The target is a ferric siderophore reductase C-terminal domain-containing protein from Bacillaceae.

Target sequence: MPAELDLIWKDFLDHMSSASVLSSIRKAVITGIPFLYITENSSSSKELLRSLIDQAAKKAMLHKKVTYKSVFVRNDGPLWVYRHRFYVPQEKMFCCGNLCTDCILKNK

Starting nanobody, numbered sequentially: EVKLVESGGGLVQPGGSLRLSCAASGSIGSDNFKGWYRQTPGKQRDLVADISGEGNTSYGDSVKGRFTISRDNTKNTVYLQMNSLKPEDTAVYYCYGLGDDLKLYWGQGTQVTVSS

Modelled complex:
Amino acid sequence: MPAELDLIWKDFLDHMSSASVLSSIRKAVITGIPFLYITENSSSSKELLRSLIDQAAKKAMLHKKVTYKSVFVRNDGPLWVYRHRFYVPQEKMFCCGNLCTDCILKNK
Amino acid sequence: EVKLVESGGGLVQPGGSLRLSCAASGSIGSDNFKGWYRQTPGKQRDLVADISGEGNTSYGDSVKGRFTISRDNTKNTVYLQMNSLKPEDTAVYYCYGLGDDLKLYWGQGTQVTVSS
């Protein structure tokens, strides 16, 4: 349940942190929505950063029954902000009475 | 073991055209992000064009409308069609690509010279 998504998140952030094009990355959860705050080294592009996010996410999800979605939010100088979330398939999700940050029922 | 090999550079007159090619190999997969930067002596390196595995493209402001990036995944190759060339386009053009290891790799560069 939440522990599986936490491991996927950890693996994902570890892959992203290994990329030489970034000086830093962190996850922030704002009103239950996870965001990526990415500080680039110079010369990055929107397509490069999106491709990096996509490749790192796929590595983190390998052999796991999850999906993801990433949405560009803004770029402020070297700072890039994406909304990024991993999803568990609907048949695995149920209402447990705990409105978890990553609960897909909360967002539908 | 990772290689990016550029070709197609040369001398061309203003208003002319060139097509650059970049063949990638090693841990840069055919669906991986690739692009072109250029270096002019005494200036900062410029983003020229790049393309994602899904075919999404971006261009530097100075080349929009004149240059077109494309890819052939069966050959793990990216192309840069350069039209309406200007003396300001004179530079060494570098191919670069995102590896499966999430590192960027660059080729050795190919010289493009636009002069009358």

All structures and binding outcomes here are computational predictions, and none has been measured.

## Candidate 1

The binder's Y96, at the base of CDR3, makes no consistent contact with the target. What does shrinking it with Y96S do?

Result: Predicted binding is stronger, and this candidate becomes the parent, the design on which further edits are made. S96 makes no consistent contact either, and the binder's Y37 loses its hydrogen bond and packing with target S43. The contacts do not explain the gain.

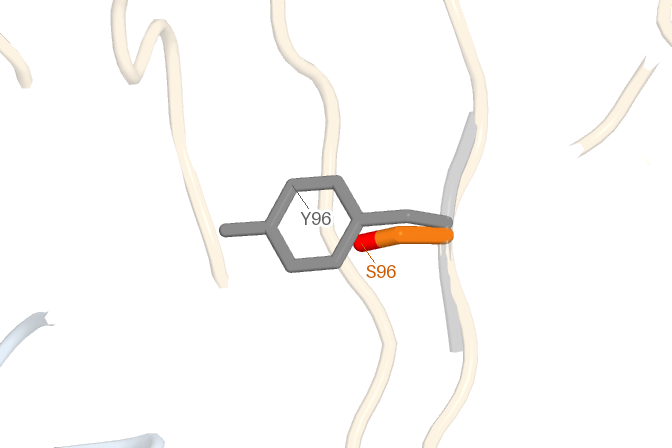
Y96S, with no target residue near enough to draw; close-ups show old side chains in gray, new ones in orange and target residues in blue. Each close-up shows one of several predicted models, with close polar atoms joined by dashes; the description keeps to bonds found in a majority of the models.

## Candidate 2

G53 in CDR2 has no side chain and no lasting hold on the target. Does G53L change the picture?

Result: Predicted binding is about the same, so the parent stays. L53 rests against target D54 and makes a backbone hydrogen bond to target S51, while the binder's S52 meets target E47. New contacts need not bring a gain.

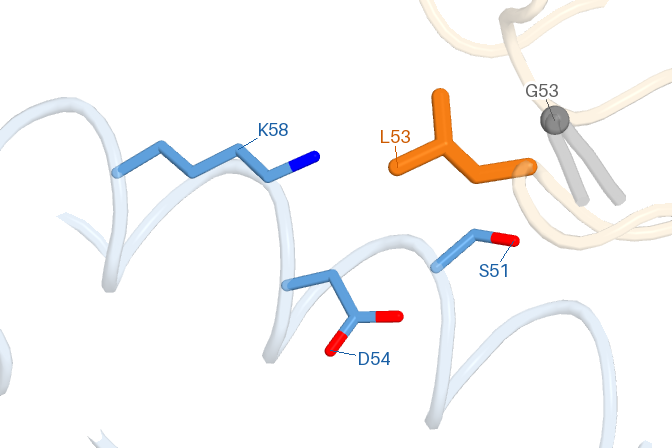
G53L with target S51, D54 and K58.

## Candidate 3

D100 in CDR3 only grazes target Q55 and K59. What happens when D100Y trades its charge for an aromatic ring?

Result: The candidate matches the parent in silico and is set aside. Tyrosine grazes the same residues, which suggests that this side chain matters little.

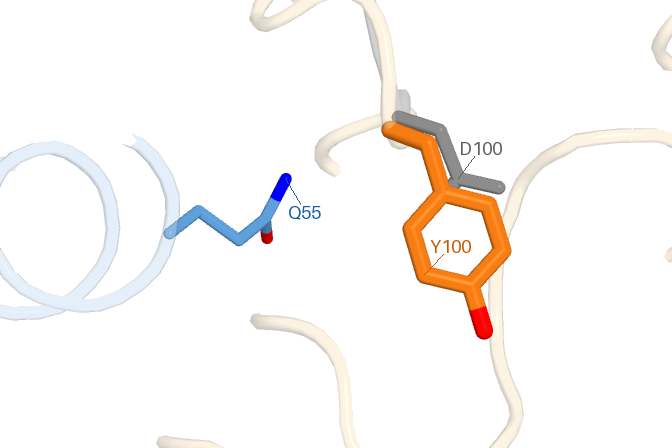
D100Y with target Q55.

## Candidate 4

L98 in CDR3 lies against S51, L52 and Q55 on a target helix. How does its isomer fare in L98I?

Result: It underperforms in silico. I98 keeps target L52 and Q55 but exchanges S51 for L48. Isoleucine branches closer to the backbone, so the cost is probably one of shape.

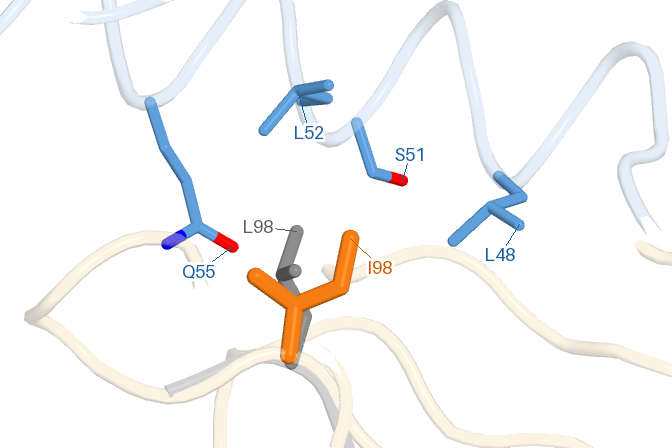
L98I with target L48, S51, L52 and Q55.

## Candidate 5

F33 in CDR1 covers target E47, L48 and S51. What follows from putting a positive charge there with F33K?

Result: Predicted binding is much weaker, and the complex cannot be modelled reliably. Lysine might seem a partner for target E47, but burying its charge beside target L48 plausibly costs more than any pairing returns.

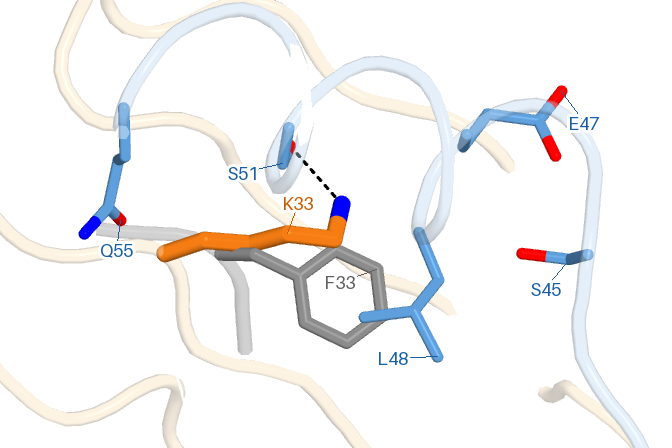
F33K with target S45, E47, L48, S51 and Q55.

## Candidate 6

F33S replaces the same ring over target E47, L48 and S51 with a small, neutral side chain. How does that compare?

Result: Predicted binding is weaker. S33 only brushes target L48 and S51, although the binder's L47 now reaches target S45. Serine appears too short to cover the patch.

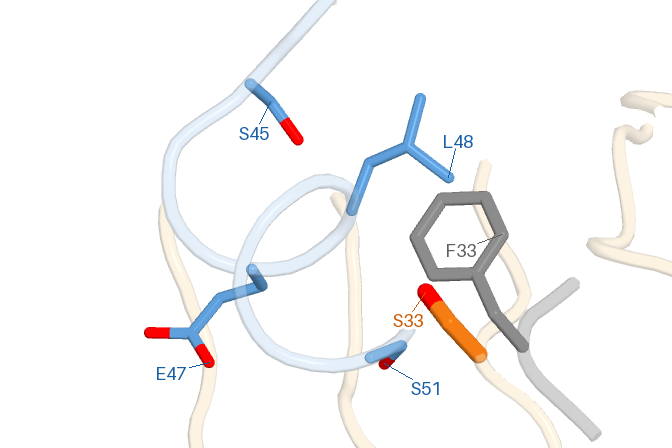
F33S with target S45, E47, L48 and S51.

## Candidate 7

Besides F33 on its patch, the binder has G99, whose backbone hydrogen-bonds to target Q55, and L102, which spans target H15, L52, Q55, A56 and K59. What does F33L+G99K+L102V do?

Result: The candidate ties with the parent in silico and is not kept. L33 preserves the ring's contacts, K99 loses the hydrogen bond, and V102 retains only target Q55 and A56. The binder's L47 gains target S43 and S45, its N56 meets target E47, and its E54 no longer sits near the like charge of target D54. Gains and losses may cancel.

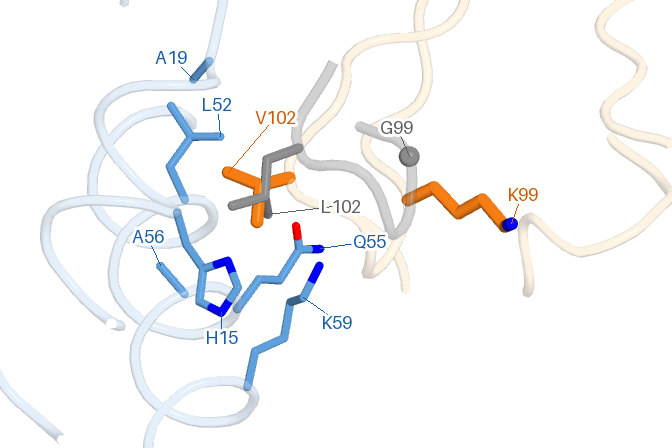
L102V and G99K with target H15, A19, L52, Q55, A56 and K59.

## Candidate 8

Back at the binder's L98, which touches target S51, L52 and Q55, what does the flexible, unbranched side chain of L98M offer?

Result: Weaker predicted binding. M98 holds target L52 and Q55 but gives up S51. As with isoleucine, being hydrophobic does not seem to be enough.

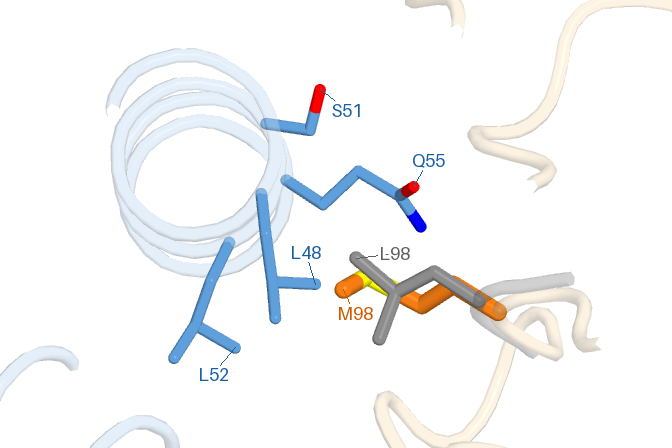
L98M with target L48, S51, L52 and Q55.

## Candidate 9

F33Q sets a polar, uncharged side chain where the binder's ring meets target E47, L48 and S51. Which way does it go?

Result: Predicted binding holds level, and the parent stays. Q33 lies against target L48 and S51, while the binder's N56 picks up target E47. Taken with serine and lysine, this suggests that position 33 needs length and neutrality more than a ring.

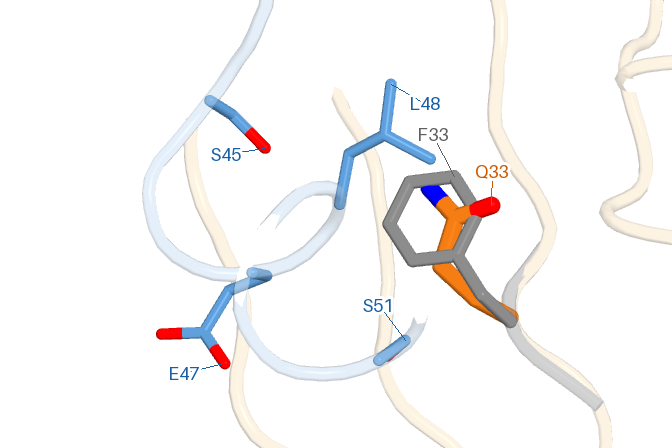
F33Q with target S45, E47, L48 and S51.

## Candidate 10

D50 in CDR2 hydrogen-bonds to target S45 and touches target E47. In CDR3, G99 bonds to target Q55, and D100 skims target Q55 and K59. What is the effect of D50N+G99S+D100N, which removes two negative charges?

Result: The candidate underperforms in silico. Both hydrogen bonds survive and N100 stays peripheral. Target E47 loses binder position 50 but gains packing from the binder's S52 and a hydrogen bond from its S58. The binder's L102 slips off target K59, which may contribute, though no single edit can be blamed.

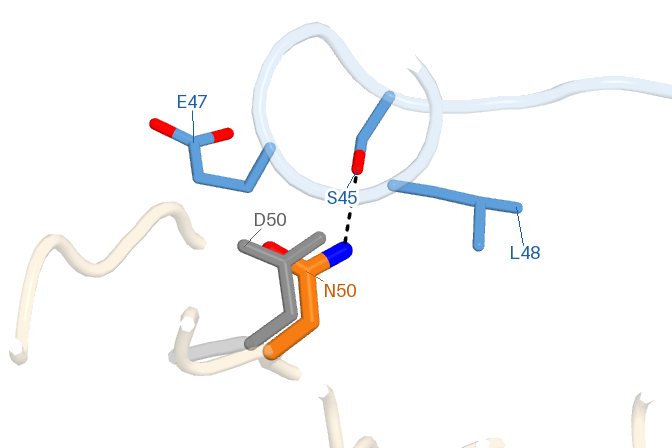
D50N with target S45, E47 and L48.

## Candidate 11

N32 in CDR1 is at the fringe of target Q55, F33 covers target E47, L48 and S51, and G99 bonds to target Q55. How does N32R+F33A+G99L fare?

Result: Predicted binding is far weaker. R32 remains at the fringe and L99 keeps the backbone bond, but A33 scarcely reaches target S51. The binder's L47 and N56 gain contacts with target S45 and E47, respectively. Given the serine result, alanine is a likely contributor, but it is not tested alone.

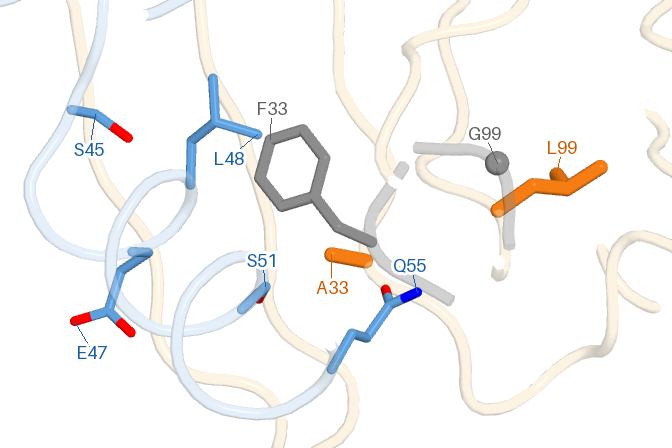
F33A and G99L with target S45, E47, L48, S51 and Q55.

## Candidate 12

K103 in CDR3 has no regular partner on the target. What comes of swapping its charge for an amide with K103Q?

Result: The candidate outperforms the parent in silico and replaces it. Q103 hydrogen-bonds to the backbone of target S18 and S20 and to the S20 side chain. An amide can both donate and accept hydrogen bonds, which probably suits the exposed polar groups where this target helix ends in a loop.

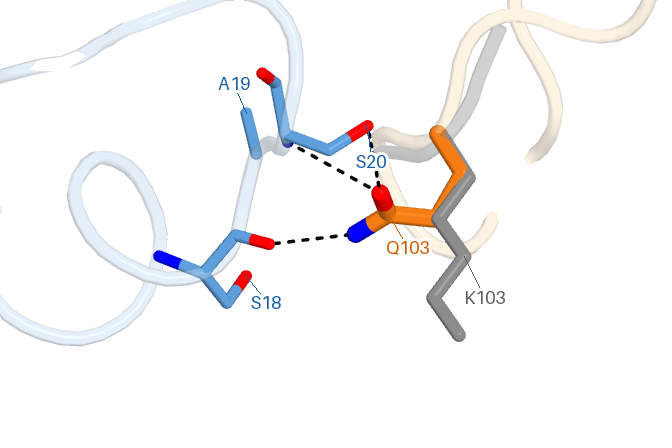
K103Q with target S18, A19 and S20.

## Candidate 13

The binder's N32 has only glancing contact with target Q55. Does the larger side chain of N32Y make a difference?

Result: Predicted binding is essentially unchanged, and the edit is not kept. Y32 engages target Q55 no more closely than asparagine does.

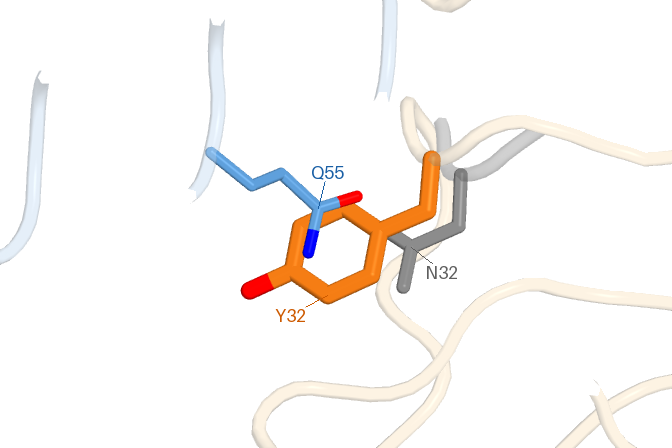
N32Y with target Q55.

## Candidate 14

L104 in CDR3 sits against the hydrophobic target residues V21 and L48. What happens when L104V shortens it?

Result: The two designs perform alike in silico, so the parent stands. V104 keeps both partners, and the binder's D100 gains a backbone hydrogen bond to target K59. Either aliphatic side chain seems adequate.

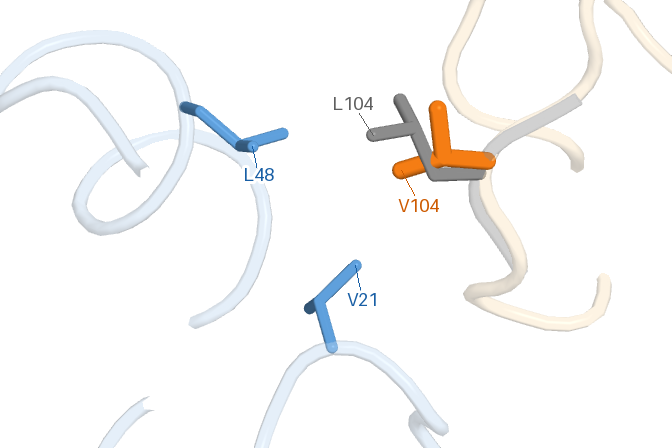
L104V with target V21 and L48.

## Candidate 15

In the parent, N32 skims target Q55, F33 covers target E47, L48 and S51, and L104 meets target V21 and L48. What does N32Y+F33L+L104V give?

Result: Predicted binding is stronger, and all three edits pass into the new parent. Each new residue keeps its predecessor's contacts. The binder's Y37 regains its hydrogen bond to the backbone of target S43, and the D100 backbone bonds to target K59. Smaller side chains may let the binder settle better. N32Y and L104V are each neutral alone, but F33L is never isolated, so the credit belongs to the combination.

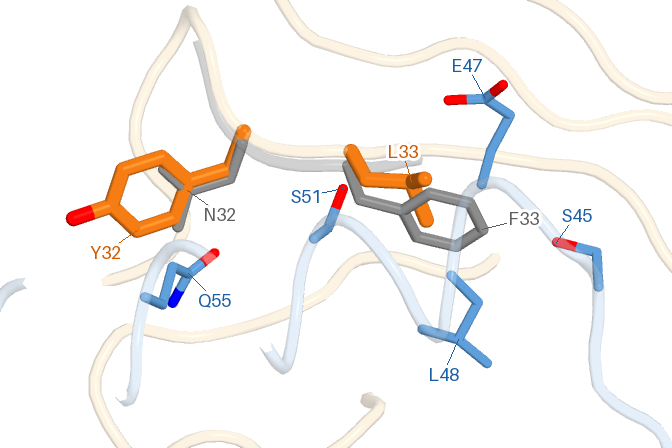
F33L and N32Y with target S45, E47, L48, S51 and Q55.

## Candidate 16

Now that the binder's D100 bonds through its backbone to target K59, how does D100Y behave?

Result: Again predicted binding hardly moves, and the parent is retained. Y100 keeps the bond and adds packing against target K59. A backbone bond needs no particular side chain, which may explain the tolerance.

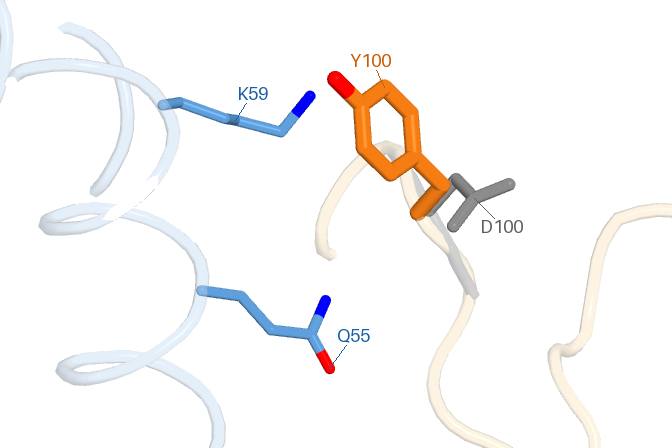
D100Y with target Q55 and K59.

## Candidate 17

The binder's L33 covers target E47, L48 and S51, its D50 bonds to target S45, and its S52 lightly touches target E47 and S51. What does L33G+D50Y+S52K make of this region?

Result: It underperforms by a wide margin in silico. G33 hardly reaches target S51, while Y50 takes over the patch, hydrogen-bonding to target S51 instead of S45. K52 forms a salt bridge with target D54 but sits near the like charge of target R50. The binder's Y37 switches its bond from target S43 to S45, and its N56 and L98 lose target E47 and L48, respectively. The rearrangement apparently fails to replace what is lost, though the edits cannot be separated.

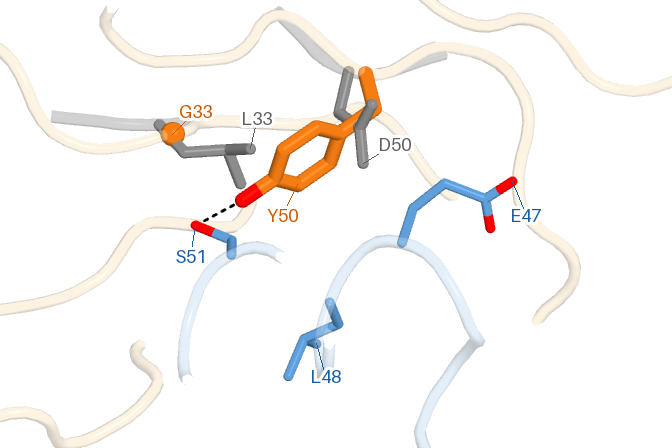
D50Y and L33G with target E47, L48 and S51, the old binder laid onto the new pose.

## Candidate 18

The binder's D50 bonds to target S45, its L98 touches target L48, S51, L52 and Q55, and its L102 spans target H15, L52, Q55, A56 and K59. What is the outcome of D50Y+L98H+L102H?

Result: Predicted binding is much weaker, with no trustworthy placement of the binder. Polar rings plausibly fit poorly where two leucines flank target L52, but D50Y may share the blame.

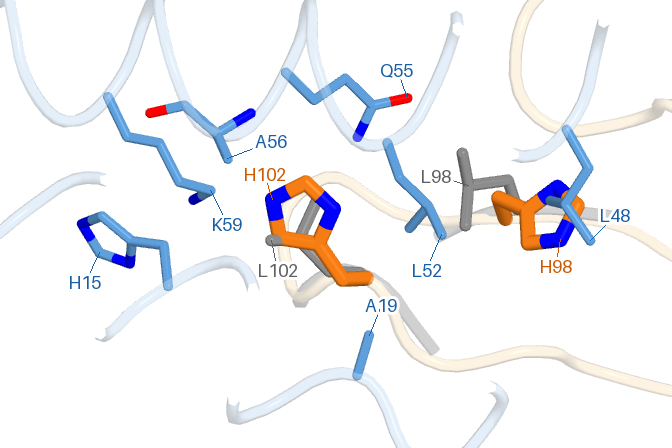
L102H and L98H with target H15, A19, L48, L52, Q55, A56 and K59, the candidate laid onto the parent's pose.

## Candidate 19

L98F puts a larger, nonpolar ring where the binder's leucine meets target L48, S51, L52 and Q55. How does it do?

Result: The candidate underperforms in silico. F98 touches the same residues, but the binder's G99 loses its bond to target Q55 and its N56 leaves target E47. The ring may nudge the binder out of place, another sign that shape matters here.

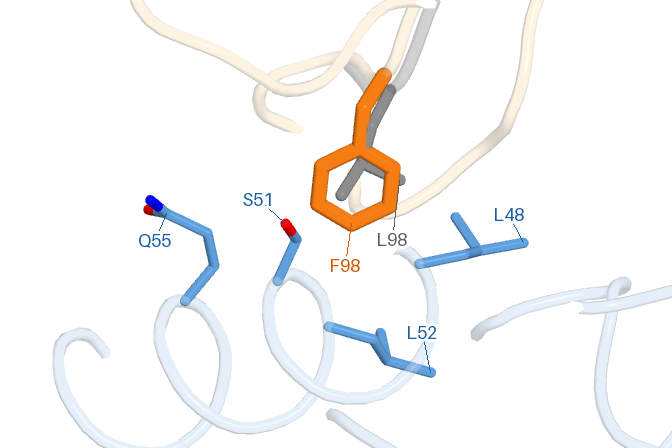
L98F with target L48, S51, L52 and Q55.

## What the predictions favor

The best design is candidate 15, carrying N32Y+F33L+Y96S+K103Q+L104V. Its modelled interface is confident, and its predicted binding is far stronger than the starting nanobody's.

Final sequence: EVKLVESGGGLVQPGGSLRLSCAASGSIGSDYLKGWYRQTPGKQRDLVADISGEGNTSYGDSVKGRFTISRDNTKNTVYLQMNSLKPEDTAVYYCSGLGDDLQVYWGQGTQVTVSS

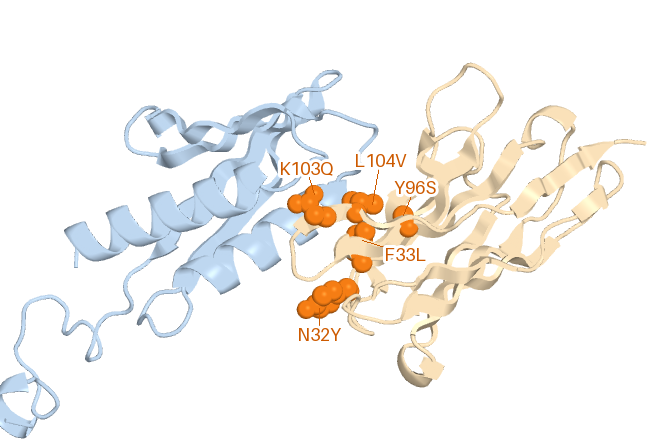
The final complex, with the target in pale blue, the binder in pale orange and side chains that differ from the start as orange spheres.

The predictions favor close-fitting, uncharged side chains along the target helix from E47 to K59. Binder position 98 prefers leucine to isoleucine, methionine or phenylalanine. Position 33 takes leucine, phenylalanine or glutamine over target L48 and S51. Leucine at 102 reaches from that helix to target H15, though it is never varied alone, and valine or leucine at 104 covers target V21 and L48.

Around this core, the predictions favor glutamine at binder position 103 for bonding to target S18 and S20, and serine over tyrosine at 96 for reasons the contacts leave open. The binder's Y37 and D50 bond to target S43 and S45, and its backbone at 99 and 100 bonds to target Q55 and K59. Positions 32, 53 and 100 tolerate the larger side chains tried singly.

The changes to avoid are lysine or a very small residue at binder position 33, any reshaping of L98, and reliance on added contacts at the rim to make up for a disturbed core.